Client: What chemical problem does this site on the DUF2249 domain-containing protein from Pseudomonadota pose for a nanobody?

Consultant: A largely helical surface mixes hydrophobic side chains with histidines and an arginine, so a binder must cover greasy patches while satisfying polar neighbors. All structures and binding changes here are a model's predictions, not observations.

Client: Both chains are numbered sequentially, without antibody numbering.

The target is: MSNAASVIDVRTIAPFERHARIFGQLDALAAGQSLQIVNDHDPVPLHMQLEGRAPGQFQWTYLRSGPDLWQIEITKKATAQAEDSCCSGGACCG

The starting nanobody is: QVQLVESGGGLVQVGGSLRLSCVVSGSIFSISLVGWYRQAPGKRREMVADIYPNGGTRYAGSVKGRFTISRDNAKKTSYLQMNNVKPEDTGVYYCRLTYLSIYWGQGTQVTVSS

The predicted pose of the binder on its target:
Amino acid sequence: MSNAASVIDVRTIAPFERHARIFGQLDALAAGQSLQIVNDHDPVPLHMQLEGRAPGQFQWTYLRSGPDLWQIEITKKATAQAEDSCCSGGACCG
Amino acid sequence: QVQLVESGGGLVQVGGSLRLSCVVSGSIFSISLVGWYRQAPGKRREMVADIYPNGGTRYAGSVKGRFTISRDNAKKTSYLQMNNVKPEDTGVYYCRLTYLSIYWGQGTQVTVSS
Repeated sequence: MSNAASVIDVRTIAPFERHARIFGQLDALAAGQSLQIVNDHDPVPLHMQLEGRAPGQFQWTYLRSGPDLWQIEITKKATAQAEDSCCSGGACCG
Repeated sequence: QVQLVESGGGLVQVGGSLRLSCVVSGSIFSISLVGWYRQAPGKRREMVADIYPNGGTRYAGSVKGRFTISRDNAKKTSYLQMNNVKPEDTGVYYCRLTYLSIYWGQGTQVTVSS
């Protein structure tokens, strides 16, 4: 259980199942845990979905950047966003 | 299953206008990147325009200011408005849908005549 990442090879999953499978695992991540996605194209729309759904809560890191194989590591952050560190309690850093 | 059907291609005079449509079957349309690509005979397929789920767009330099991509999520349809067309715009135009898979349409021919 010391392994930080599960791996989903999207290429092996039926297209209509891919979204639910990926977000099911992302929703289950604890802080500091990661999910790796292997895909045959840059999953920009997935990145946009993730940022729209959970802004600042995940780190997106390219492990491989094509052209034929894309591998991304998505890590649940221990400290999600600057809201608590900058503007929490009415004090703002600027 | 996801299928893409382009329509609206045909013959258009230089300087004229044409609107292409891409109707998509599938629930993933609204969260997908939609792209229009074209291929002239003897040339590689090239990007023409992209529209992201949030409505953001980008264009190839050769069509910027002349073509406009749009999407209607309720109709699961993307449009490519081609204005002030030039002979070099002639080719087969393909719709491309991308989320976690890539899907292509069969293409629609656009021919610009003088």

What happens on changing the binder's serine 101 to glycine, in CDR3?

Consultant: Predicted affinity decreases. Ser101 hydrogen bonds to the target's Arg18, while the variant has no reliable pose. Losing the hydroxyl and loosening the loop may both matter.

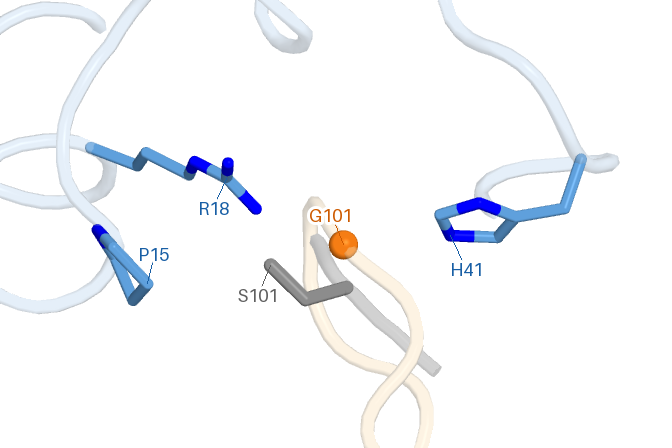
Serine 101 to glycine near Pro15, Arg18 and His41, with the old side chain gray, the new orange and target residues blue. Throughout, dashed lines are the polar contacts of just the one model drawn; a bond that most other predictions lack is treated as absent in the text.

Client: And leucine 100 to serine, next door?

Consultant: That is predicted to weaken binding greatly. Leu100 lies against the target's Arg18, His19, Ile22 and Leu46, and its backbone hydrogen bonds to Arg18. Serine yields no dependable pose, probably being too small and polar for this patch.

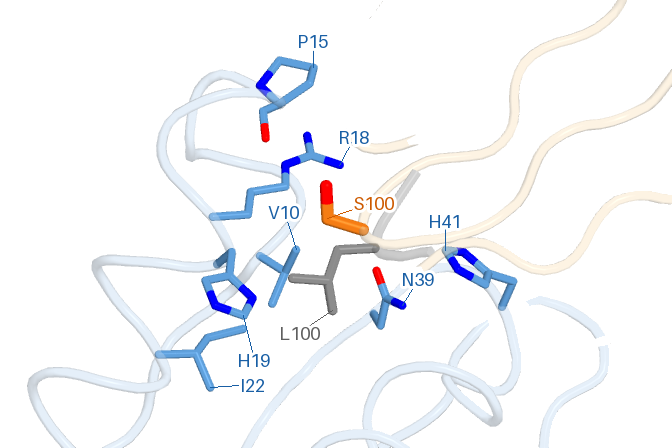
Leucine 100 to serine, overlaid on the earlier pose near target Arg18, His19 and Ile22.

Client: What about serine 101 to histidine?

Consultant: The calculation favors it, making it the incumbent, the best design so far. Histidine keeps the hydrogen bond to the target's Arg18 and also rests against Pro15. Its ring apparently adds packing while remaining a polar partner.

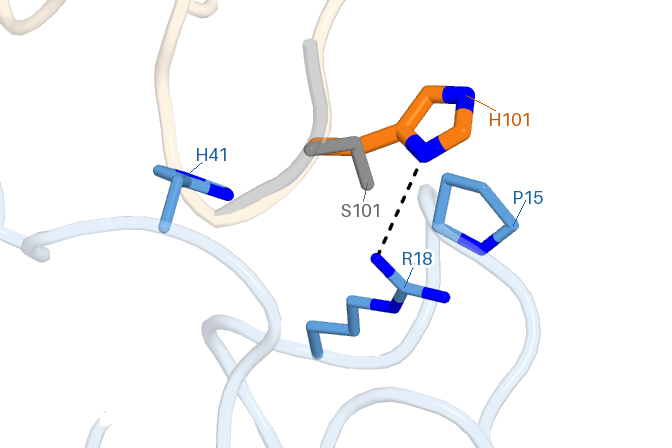
Serine 101 to histidine, with target Pro15, Arg18 and His41.

Client: How does tyrosine 99 to glycine fare, also in CDR3?

Consultant: It is computed to be highly unfavorable. Tyr99 hydrogen bonds to the target's His19 and packs against His19, Pro45 and Leu46. Glycine offers neither ring nor hydroxyl, and the model cannot place the binder confidently.

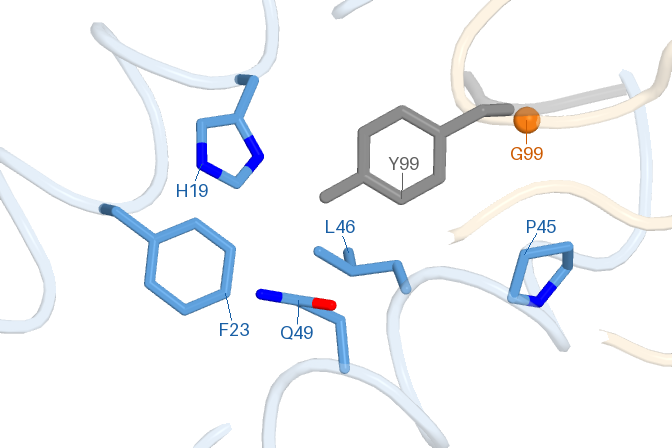
Tyrosine 99 to glycine, overlaid on the earlier pose near target His19, Pro45 and Leu46.

Client: In CDR1, what does serine 32 to threonine do?

Consultant: It is expected to reduce affinity. Ser32 only grazes the target's Pro45, and threonine makes no lasting contact. So faint a touch hardly explains the loss; the extra methyl may disturb the loop.

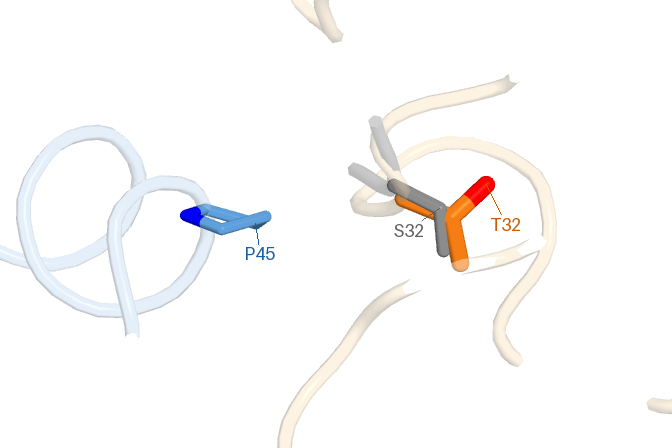
Serine 32 to threonine, with target Pro45.

Client: And tyrosine 52 to isoleucine, in CDR2?

Consultant: Predicted affinity decreases sharply. Tyr52 covers the target's Val44 and Met48, whereas isoleucine meets only Met48. Hydrophobicity alone seems insufficient, and a chain branching so near the backbone may fit poorly.

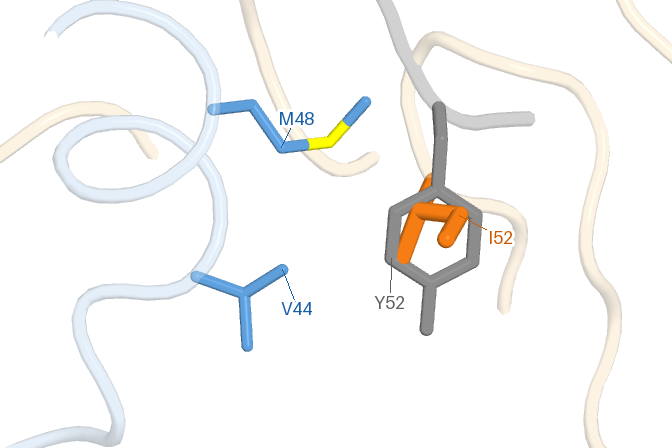
Tyrosine 52 to isoleucine, with target Val44 and Met48.

Client: What comes of histidine 101 to tyrosine?

Consultant: The calculation disfavors it, so His101 stays. Tyrosine still meets the target's Pro15 but loses the hydrogen bond to Arg18. The binder's Leu100 gains contact with target Val10, apparently without compensating.

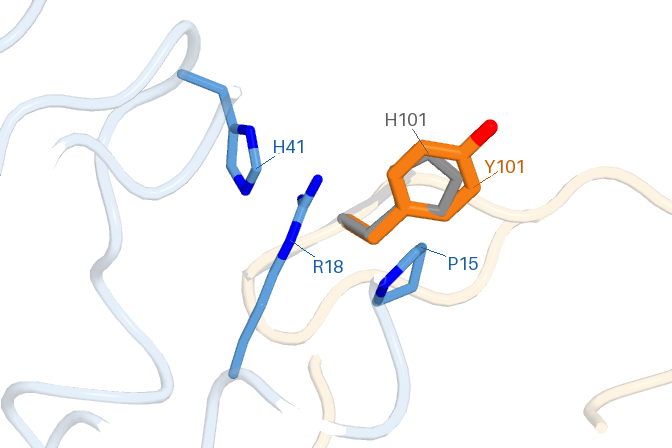
Histidine 101 to tyrosine, with target Pro15, Arg18 and His41.

Client: How about leucine 100 to aspartate?

Consultant: This replacement is expected to reduce affinity severely. Leucine's contacts with the target's Arg18, Ile22 and Leu46 give way to an uncertain pose. Although arginine is nearby, putting a charge against hydrophobic residues is probably too costly.

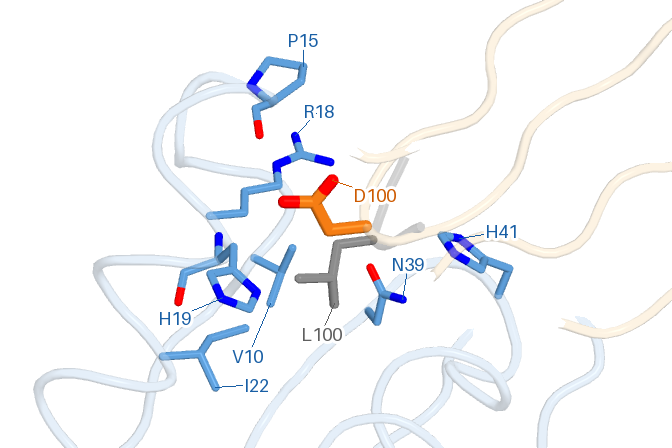
Leucine 100 to aspartate, overlaid on the earlier pose near target Arg18, His19 and Ile22.

Client: What about isoleucine 102 to phenylalanine, in CDR3?

Consultant: Predicted affinity increases, and Phe102 joins His101 in the incumbent. Both side chains pack against the target's His41, but a flat ring may suit the imidazole better. The gain comes even though the binder's Thr98 loses its packing on that histidine.

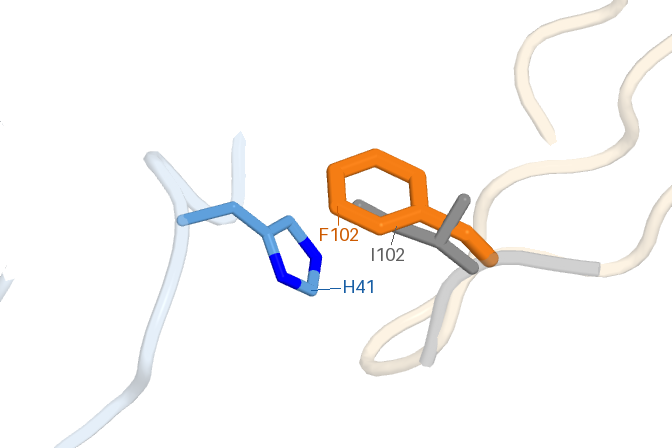
Isoleucine 102 to phenylalanine, with target His41.

Client: And leucine 33 to glutamine, in CDR1?

Consultant: Predicted affinity is essentially unchanged, so the incumbent keeps Leu33. Either residue merely brushes the target's Pro45, suggesting a peripheral position. The binder's Asn54 picks up contact with target Met48, to no net benefit.

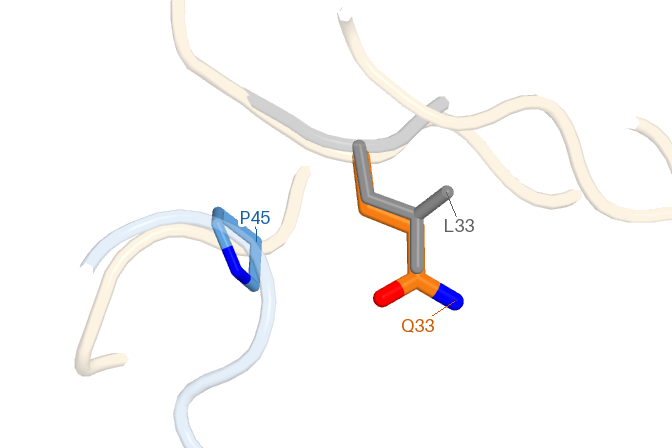
Leucine 33 to glutamine, with target Pro45.

Client: What does serine 32 to asparagine do?

Consultant: It is strongly disfavored by the calculation. Serine's light touch on the target's Pro45 disappears, and asparagine finds no steady partner. The contacts do not account for so large a penalty.

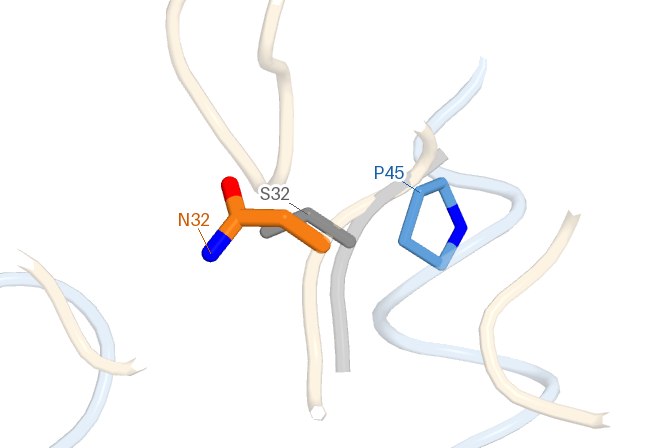
Serine 32 to asparagine, with target Pro45.

Client: With Phe102 in place, how does histidine 101 to tyrosine fare?

Consultant: Now it is predicted to weaken binding greatly. In this incumbent His101 rests on the target's Pro15 without the Arg18 hydrogen bond, yet tyrosine leaves no trustworthy pose. That bond therefore cannot be the whole story; histidine's smaller ring may simply fit better.

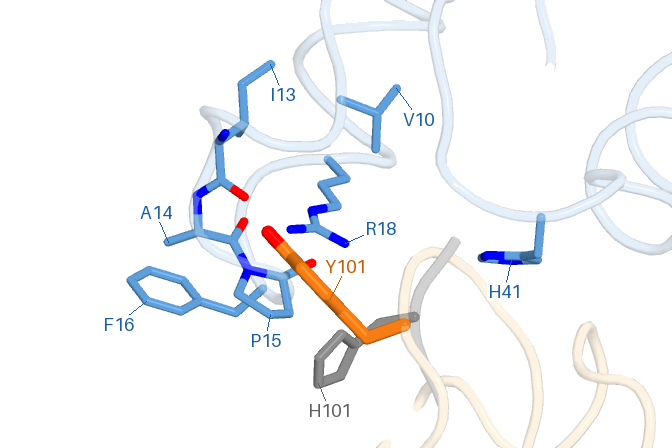
Histidine 101 to tyrosine, overlaid on the earlier pose near target Pro15, Arg18 and His41.

Client: What about threonine 98 to aspartate, in CDR3?

Consultant: That is computed to be favorable, and Asp98 is carried forward with His101 and Phe102. Threonine only skims the target's His41 and Pro45, while aspartate packs against His41 and hydrogen bonds to it. A carboxylate is a good acceptor for an imidazole NH, which plausibly explains the gain.

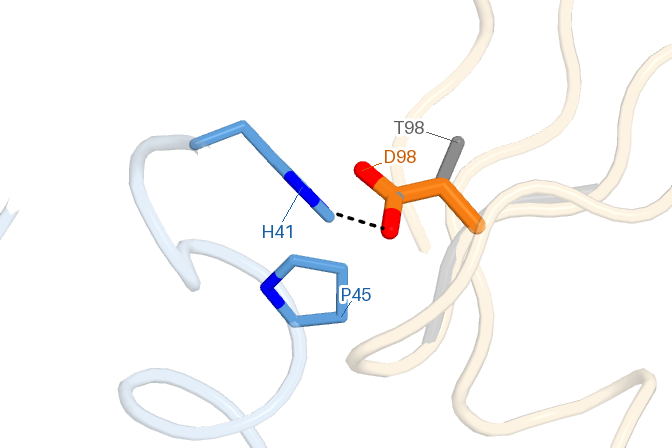
Threonine 98 to aspartate, with target His41 and Pro45.

Client: And leucine 100 to aspartate on this incumbent?

Consultant: Predicted affinity again decreases steeply. No convincing pose remains once leucine's packing on the target's Arg18, Ile22 and Leu46 is removed. The side chain that suits binder position 98 seems mismatched with this greasier spot.

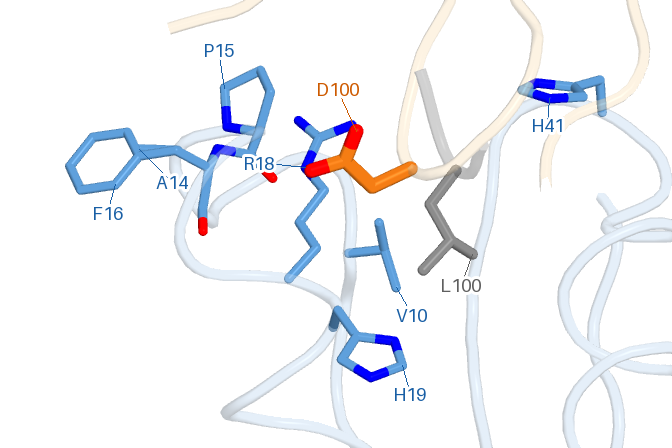
Leucine 100 to aspartate, overlaid on the earlier pose near target Val10, Arg18 and His19.

Client: How does tyrosine 52 to glycine turn out?

Consultant: It is expected to reduce affinity. Contact with the target's Val44 and Met48 is lost altogether. The penalty is milder than isoleucine's on an earlier incumbent, suggesting that an ill-fitting side chain can cost more than none.

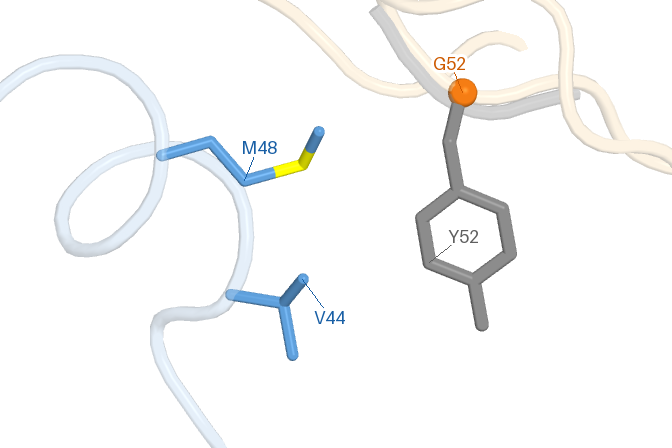
Tyrosine 52 to glycine, with target Val44 and Met48.

Client: And tyrosine 99 to lysine?

Consultant: The calculation disfavors this heavily. Tyrosine's hydrogen bond to the target's His19 and its packing on Pro45 and Leu46 give way to an unresolved pose. Lysine has length and can donate hydrogen bonds, but like glycine it lacks the broad ring this surface seems to need.

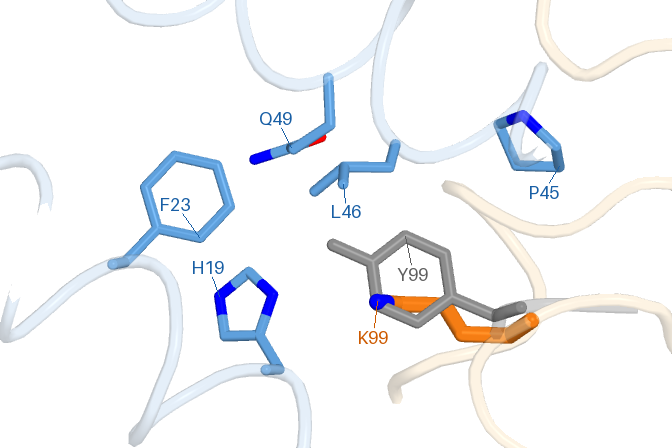
Tyrosine 99 to lysine, overlaid on the earlier pose near target His19, Pro45 and Leu46.

Client: What about serine 32 to tyrosine?

Consultant: This step is computed to be unfavorable. Serine's marginal contact with the target's Pro45 goes and tyrosine holds none, although the binder's Leu33 and Asp98 now pack on that proline. All three larger residues fare worse than serine, perhaps through effects on loop shape.

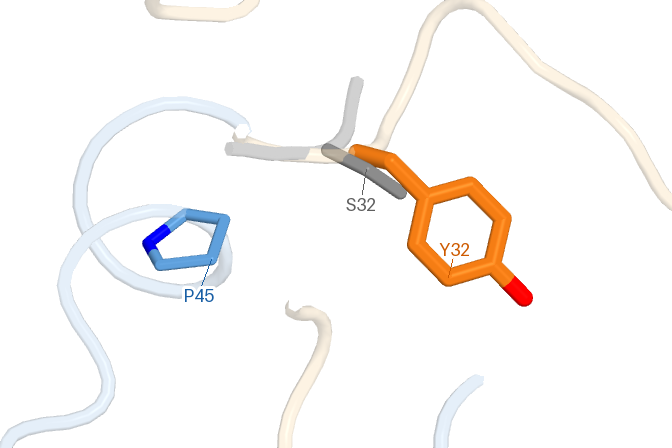
Serine 32 to tyrosine, with target Pro45.

Client: How does leucine 100 to phenylalanine do?

Consultant: It is predicted to weaken binding markedly. Phenylalanine keeps the backbone hydrogen bond to the target's Arg18 and the packing on Arg18, Ile22 and Leu46, adding Val10, Asn39 and Pro43. The binder's Tyr99 even gains a hydrogen bond to target Gln49. These contacts do not explain the loss, though the bulkier ring may crowd the site.

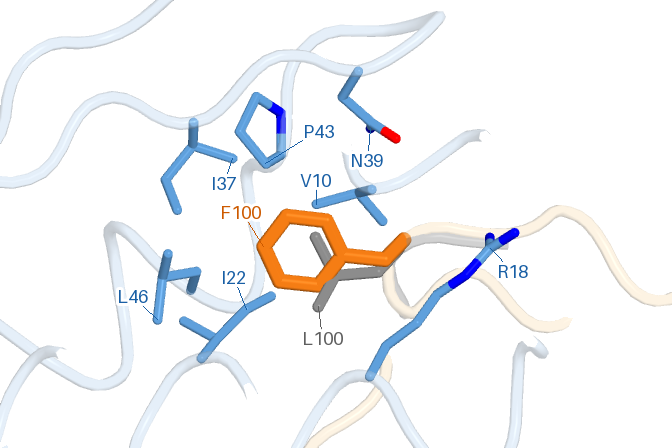
Leucine 100 to phenylalanine, with target Val10, Arg18, Ile22, Asn39, Pro43 and Leu46.

Client: And tyrosine 52 to lysine?

Consultant: Predicted affinity stays about level, and Tyr52 is retained. Lysine gives up the target's Val44 and keeps Met48, just as isoleucine does, so contacts cannot explain their different outcomes. Perhaps its flexible, unbranched chain lies along the methionine more comfortably.

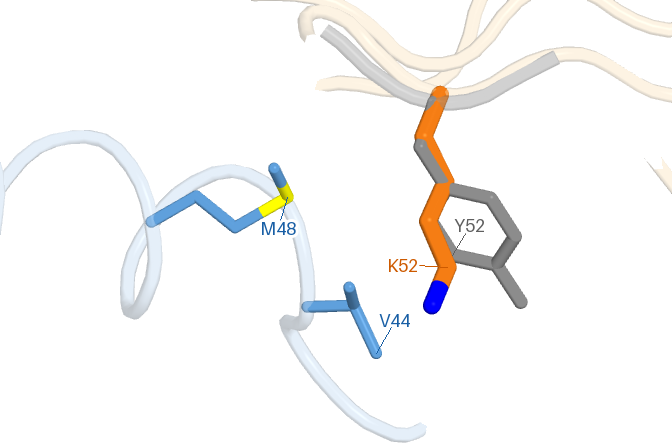
Tyrosine 52 to lysine, with target Val44 and Met48.

Client: Which design is best overall?

Consultant: The one combining threonine 98 to aspartate, serine 101 to histidine and isoleucine 102 to phenylalanine. It is predicted to bind far more strongly than the start, with a confidently modelled interface.

Its sequence is: QVQLVESGGGLVQVGGSLRLSCVVSGSIFSISLVGWYRQAPGKRREMVADIYPNGGTRYAGSVKGRFTISRDNAKKTSYLQMNNVKPEDTGVYYCRLDYLHFYWGQGTQVTVSS

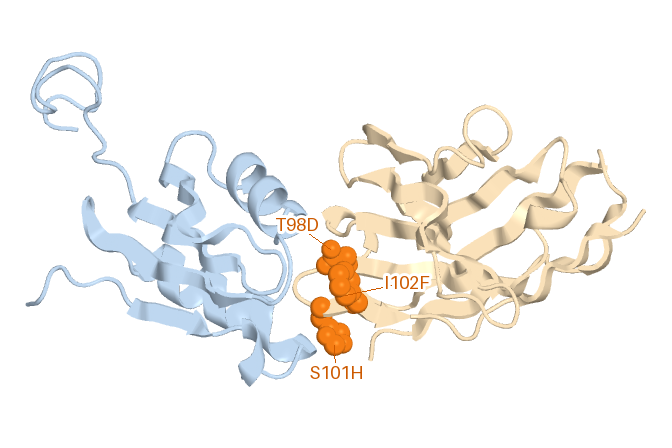
The final complex, with the target pale blue, the binder pale orange and side chains differing from the start as orange spheres.

Client: So what does this target want from a binder?

Consultant: The predictions favor an interface centered on CDR3. Binder position 99 wants tyrosine, hydrogen bonding to the target's His19 and covering Pro45 and Leu46. Position 100 wants leucine's moderate hydrophobic bulk against target Arg18, Ile22 and Leu46, with its backbone bonded to Arg18. The target's His41 is best served by an acceptor, aspartate, at binder position 98 and an aromatic ring at 102, while target Pro15 suits histidine at 101. In CDR2, tyrosine or lysine at 52 can cover target Met48, alongside the binder's Pro53 and Asn54.

The calculations argue against glycine or lysine at binder position 99; serine, aspartate or phenylalanine at 100; glycine or tyrosine at 101; isoleucine or glycine at 52; and enlarging Ser32. They favor side chains matched in shape and polarity to each patch, since added contacts alone do not ensure higher predicted affinity.